Researcher: The target is bacterial serine acetyltransferase: MTETAFTDRLAEAHARYPYRSDLRAWSNRFVASSLSLLFPHFAQDGVRIENRYDLLKVQLVEALRDLRETYPTVGLEIAESFLAALPNVYELLLEDAEAFYQNDPAAESLDEIILAYPGFYAVATHRIAHTLYELGVPLLPRLLGEHAHRQSGVDIHPGASIGRSFFLDHGTGVVIGETSTIGDRVKIYQGVTLGALHVHKRLAKVKRHPTIEDEVVIYAHATILGGDTRIGAGSVIGGNSWITESIPPHSVVSHRNTVRSTNDQTTYELHDFNI

The starting minibinder is: MNEGVKEFLKRLEKFLKENNVEEEEIQDLVDDSLEEYMKEYGDDIDADFIAVFFSLLKVFLRELKDGKEYSEAKLDFVSQMKRVYFDREDARNQ

Modeller: All structures and outcomes here are computed, not measured, so real binding may differ.

Researcher: What does Y85P do to the binder?

Modeller: Computed binding stays about level, so the starting design stands. In helix 4, Tyr85 lies against target Arg65 and hydrogen-bonds to it. Proline bonds to that arginine through its backbone and also touches target Glu62 and Asp66. Binder Arg83 gains a salt bridge to Glu62, while binder Val84 loses its backbone bond to Arg65, so the changes may cancel.

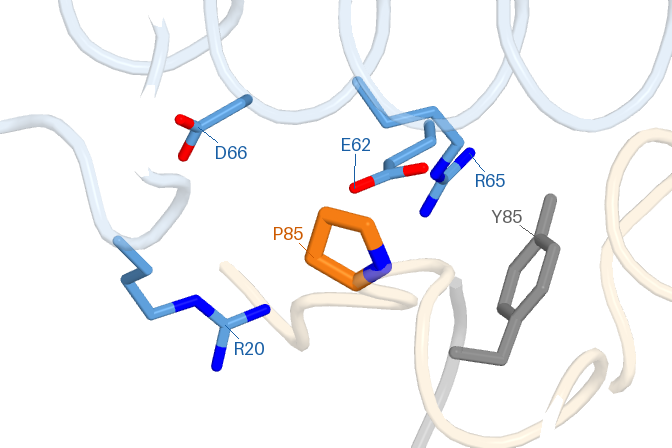
Y85P is shown with the old side chain gray, the new one orange, and target Arg20, Glu62, Arg65 and Asp66 blue. In every panel, a dashed line is a polar contact in that particular model; the text goes by what most predictions agree on, which may be fewer bonds.

Researcher: And S55T, in helix 3?

Modeller: It is predicted to boost binding and becomes the best design so far. Serine's hydrogen bond to target Lys57 gives way to threonine resting against target Asp54 and Val58. The extra methyl group plausibly suits the nonpolar valine, outweighing losses that include binder Lys58's salt bridge to Asp54.

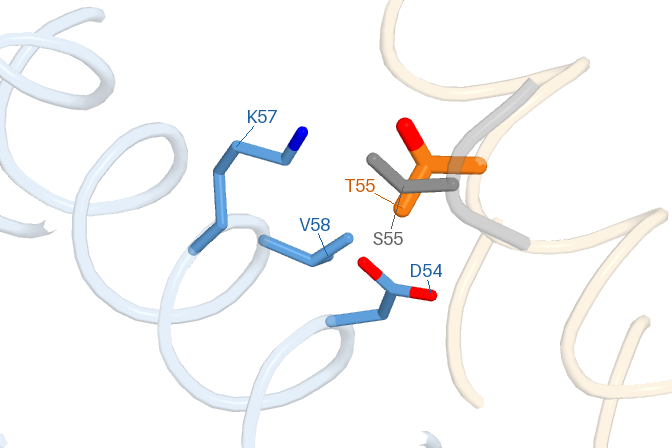
S55T is shown with target Asp54, Lys57 and Val58.

Researcher: How does E7L+Q80F+V84I compare with that?

Modeller: It comes out behind in the prediction and is dropped. Binder position 7, in helix 1, has no lasting target contact either way. In helix 4, Phe80 meets target Leu55 as glutamine did, and Ile84 adds contact with target Val58, while Tyr85 loses its hydrogen bond to target Arg65. These contacts don't clearly explain the decline.

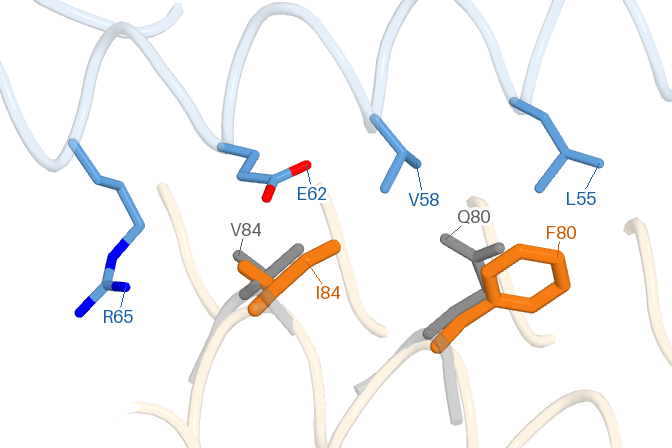
V84I and Q80F are shown with target Leu55, Val58, Glu62 and Arg65.

Researcher: What about Q80N+Y85F+E89Q?

Modeller: This variant is predicted to bind better, and all three mutations carry forward. The shorter Asn80 only grazes target Leu55, Phe85 stays against target Arg65 without tyrosine's hydrogen bond, and loop position 89 has no regular partner before or after. Binder Asp46 and Asp48 gain salt bridges to Arg65, and binder Val52 regains contact with target Val58. Removing the hydroxyl may free the arginine to pair with the acids, though no mutation can be credited alone.

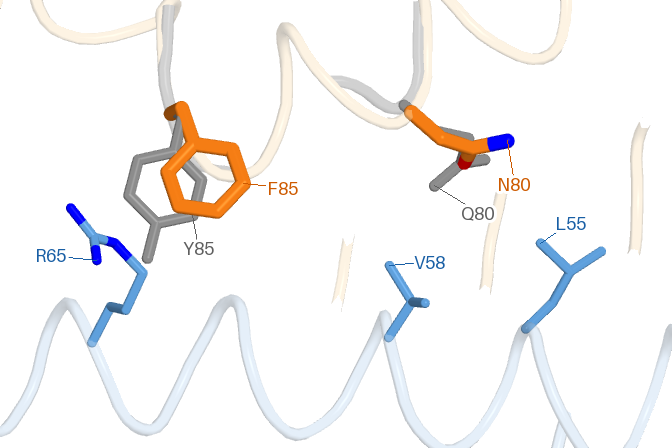
Y85F and Q80N are shown with target Leu55, Val58 and Arg65.

Researcher: And V5L+A51V+Y70R+L75K?

Modeller: Computed binding goes up, making this the best design so far. In helix 3, Val51 reaches target Leu76, where alanine made no consistent contact. Binder position 5 in helix 1, and 70 and 75 in helix 4, remain out of steady contact with the target. The new hydrophobic pairing is a plausible cause, but the other mutations could matter through the binder's fold.

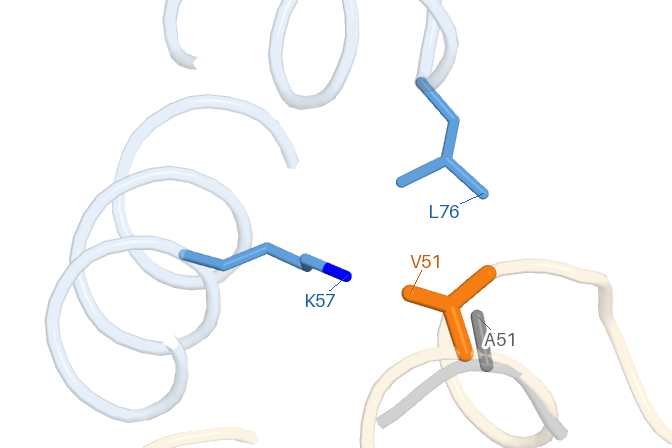
A51V is shown with target Lys57 and Leu76.

Researcher: What happens with V52F?

Modeller: It is predicted to bind far worse, so valine stays. Both side chains sit against target Val58 and Val61 from helix 3. With the ring present, however, binder Asp48 loses contact with Val61, and binder Thr55 with Val58. Phenylalanine probably takes too much room, holding its neighbours off the target despite having suitably nonpolar chemistry.

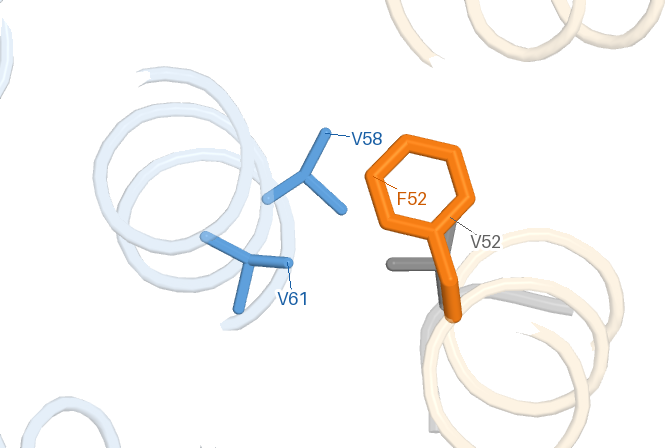
V52F is shown with target Val58 and Val61.

Researcher: How about D66E+V84T+F85W+Q94R?

Modeller: It is much less likely to bind, by the model, and is set aside. On the binder, Glu66 keeps the salt bridge to target Arg48, Thr84 shifts from target Glu62 to Val58 and Arg65, Trp85 still lies against Arg65, and terminal position 94 stays unengaged. Binder Asp46 and Asp48 both lose their salt bridges to Arg65. The larger ring may disturb that pairing, but its effect isn't isolated.

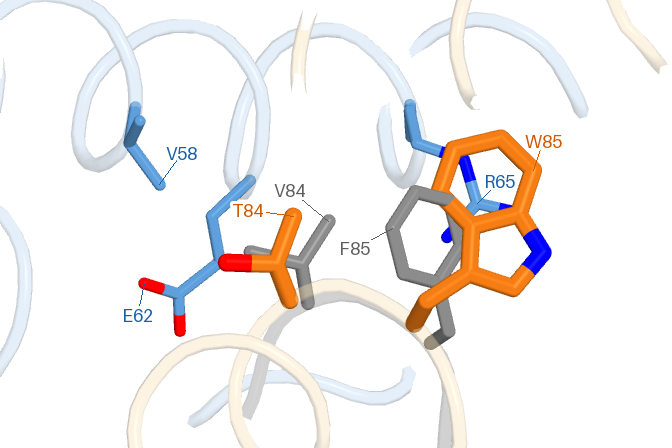
V84T and F85W are shown with target Val58, Glu62 and Arg65.

Researcher: What does D87S do?

Modeller: Predicted binding is essentially unchanged, and the mutation isn't kept. The loop aspartate only brushes target Arg20, whereas serine hydrogen-bonds to it, as does the backbone of binder Val84. Such bonds may gain little over bonds to water.

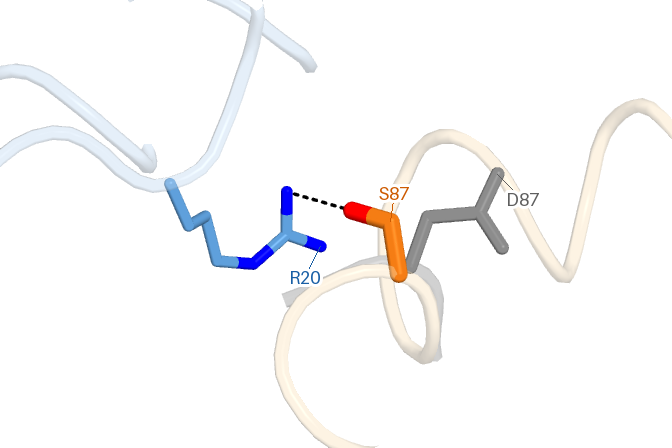
D87S is shown with target Arg20.

Researcher: And V51I+V52Q+Q89L?

Modeller: Computed binding goes down sharply, so none is adopted. Binder Ile51 merely skims target Leu76, which valine sat against, and binder Leu89 loses the hydrogen bond to target Ser21 that glutamine makes in the best design so far. Binder Gln52 still contacts target Val58 and Val61, adding a hydrogen bond to Val58's backbone. A longer, polar side chain may fit poorly against those valines, though all three mutations could contribute.

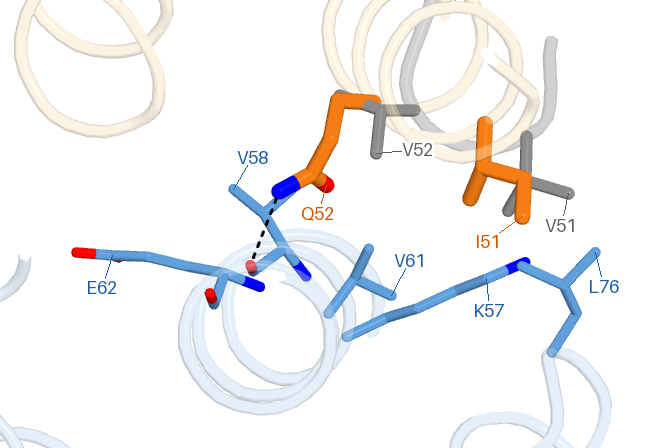
V52Q and V51I are shown with target Lys57, Val58, Val61, Glu62 and Leu76.

Researcher: Where does Y41F+D48T+K58R land?

Modeller: It comes out behind in the prediction and is discarded. Binder position 41, in helix 2, hardly reaches target Arg65 either way, and binder Arg58 pairs with target Asp54 as lysine currently does. The clearer change is in helix 3, where Thr48 trades aspartate's salt bridges to target Arg65 and Arg68 for contact with target Leu76. Binder Asp46 loses its bridge too, which points to the missing charge as a likely cause.

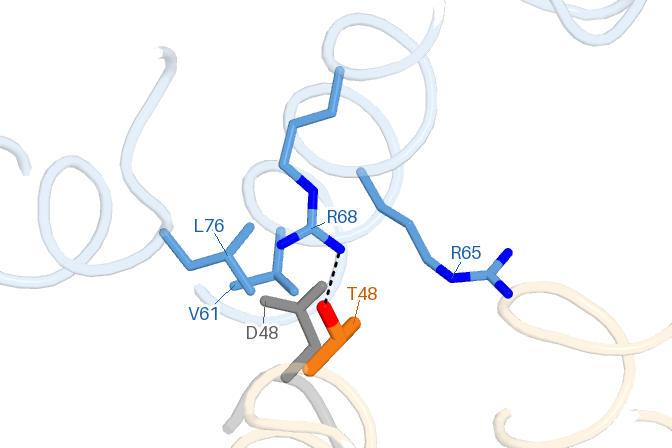
D48T is shown with target Val61, Arg65, Arg68 and Leu76.

Researcher: What about D48S+V52M+D66S+N80D?

Modeller: It is predicted to diminish binding greatly and isn't kept. The binder can't be placed reliably, so its new contacts are unknown. The mutations remove the acids that paired with target Arg48, Arg65 and Arg68, lengthen the side chain facing target Val58 and Val61, and put a charge near target Leu55. Any of these might hurt.

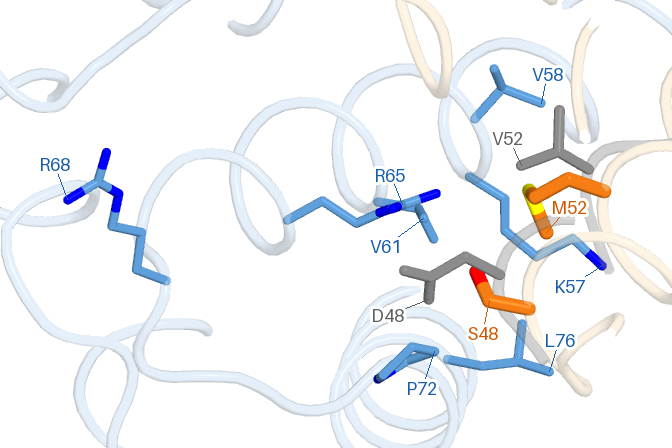
D48S and V52M are shown with target Lys57, Val58, Val61, Arg65, Arg68, Pro72 and Leu76.

Researcher: And Q94I?

Modeller: It comes out about even in the prediction, so glutamine stays. The binder's terminal residue goes from no stable contact to a glancing one with target His14, probably too little to matter.

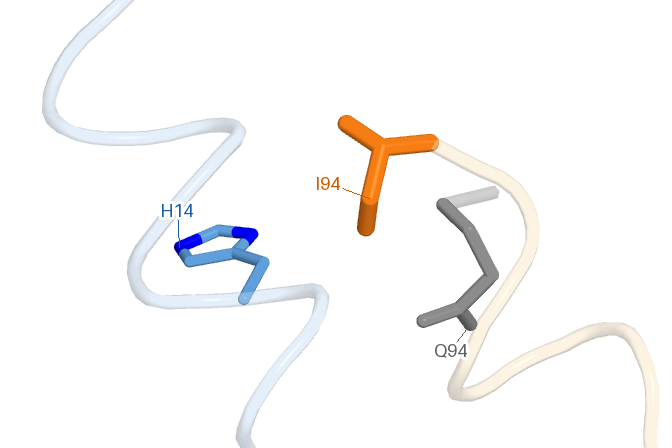
Q94I is shown with target His14, the old binder laid onto the new pose.

Researcher: What does D48T do alone?

Modeller: It is predicted to bind worse, and aspartate is retained. Threonine touches target Arg65 and Leu76, but gives up contact with target Val61 and the salt bridges to target Arg65 and Arg68. Binder Asp46 again loses its bridge, and binder Val52 parts from target Val58. This isolates position 48 and suggests that its charge helps seat the neighbouring residues as well.

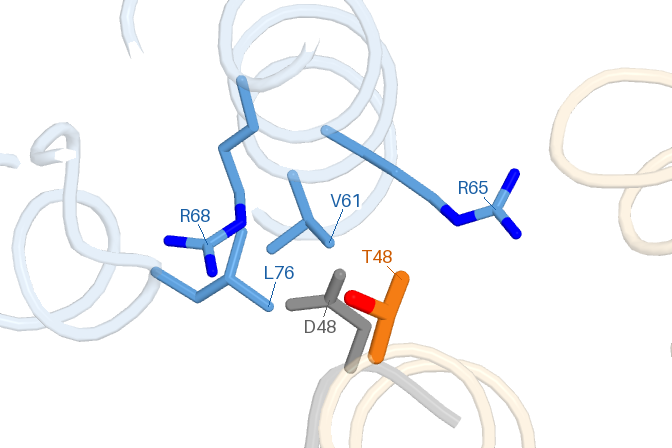
D48T is shown with target Val61, Arg65, Arg68 and Leu76.

Researcher: How does R88N fare?

Modeller: Computed binding holds roughly steady, leaving the best design so far unchanged. In this binder loop, asparagine settles against target Arg20, which arginine scarcely met. Removing a positive charge there might seem helpful, but the two arginines probably interacted little to begin with.

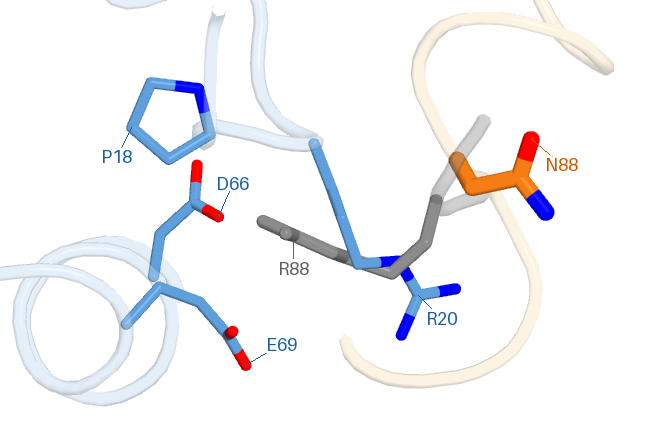
R88N is shown with target Pro18, Arg20, Asp66 and Glu69.

Researcher: And L56A?

Modeller: That variant is less likely to bind, by the model, so leucine stays. Leu56 in helix 3 leans on target Val58, while alanine keeps no contact. The shorter side chain presumably leaves part of that hydrophobic surface uncovered.

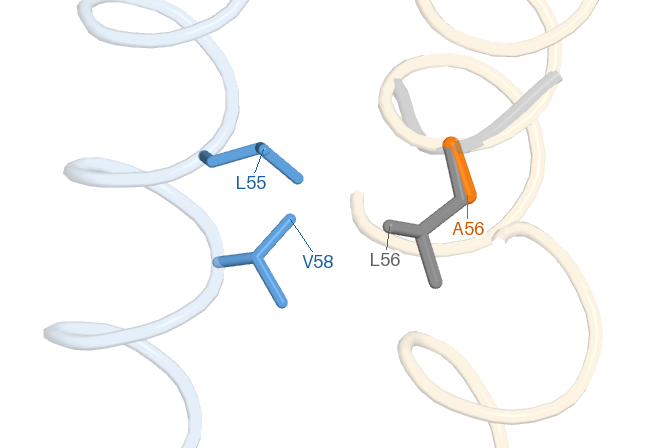
L56A is shown with target Leu55 and Val58.

Researcher: What about V51I+K58L+R88F?

Modeller: It is predicted to diminish binding and is dropped. Binder Ile51 again makes only faint contact with target Leu76, and binder Leu58 cannot form lysine's salt bridge to target Asp54. Binder Phe88 gains closer contact with target Arg20, but binder Asp48 and Val52 lose touch with target Val61 and Val58, respectively. Helix 3 may sit less snugly, though the cause can't be assigned to one mutation.

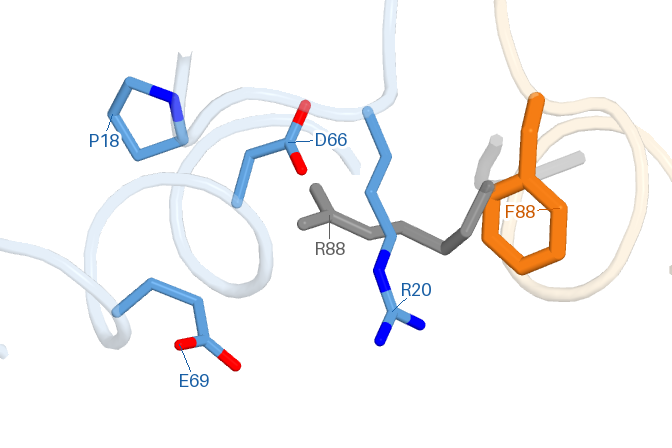
R88F is shown with target Pro18, Arg20, Asp66 and Glu69.

Researcher: Which design is best overall?

Modeller: The one carrying V5L+A51V+S55T+Y70R+L75K+Q80N+Y85F+E89Q, which is predicted to bind far better than the start, with a confidently modelled interface. Its sequence is: MNEGLKEFLKRLEKFLKENNVEEEEIQDLVDDSLEEYMKEYGDDIDADFIVVFFTLLKVFLRELKDGKERSEAKKDFVSNMKRVFFDRQDARNQ

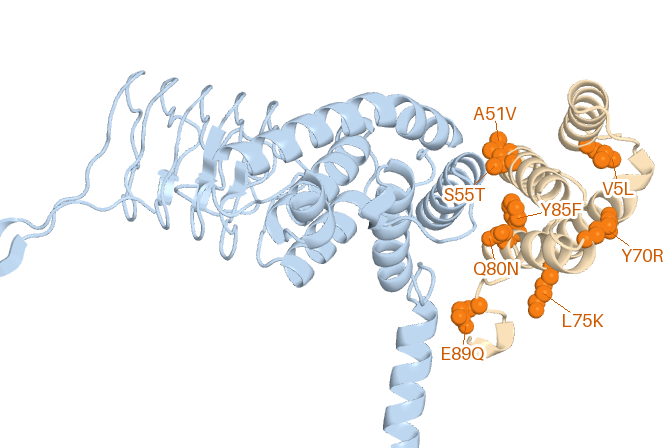
The final complex is shown with the target pale blue, the binder pale orange, and side chains that differ from the start as orange spheres.

Researcher: What does this target want from a binder?

Modeller: The predictions favor a closely fitted, largely nonpolar face on helix 3. Binder Val52, Thr55 and Leu56 surround target Val58, with Val52 also reaching target Val61. Binder Val51 meets target Leu76, and binder Val59 meets target Asn51 and Leu55.

Around that face, they favor complementary charges: binder Asp48 for target Arg65 and Arg68, with binder Asp46 and Phe85 also engaging Arg65. Binder Lys58 and Arg62 pair with target Asp54, and binder Asp66 with target Arg48, while binder Arg83 and Val84 rest on target Glu62, although no variant isolates these five positions.

They disfavor a bulky ring at binder position 52, trimming Leu56 to alanine, and removing Asp48's charge. Glutamine or methionine at 52 and isoleucine at 51 also look risky, but appear only in combinations. Extra contacts from binder positions 87, 88 and 94 bring no clear predicted gain.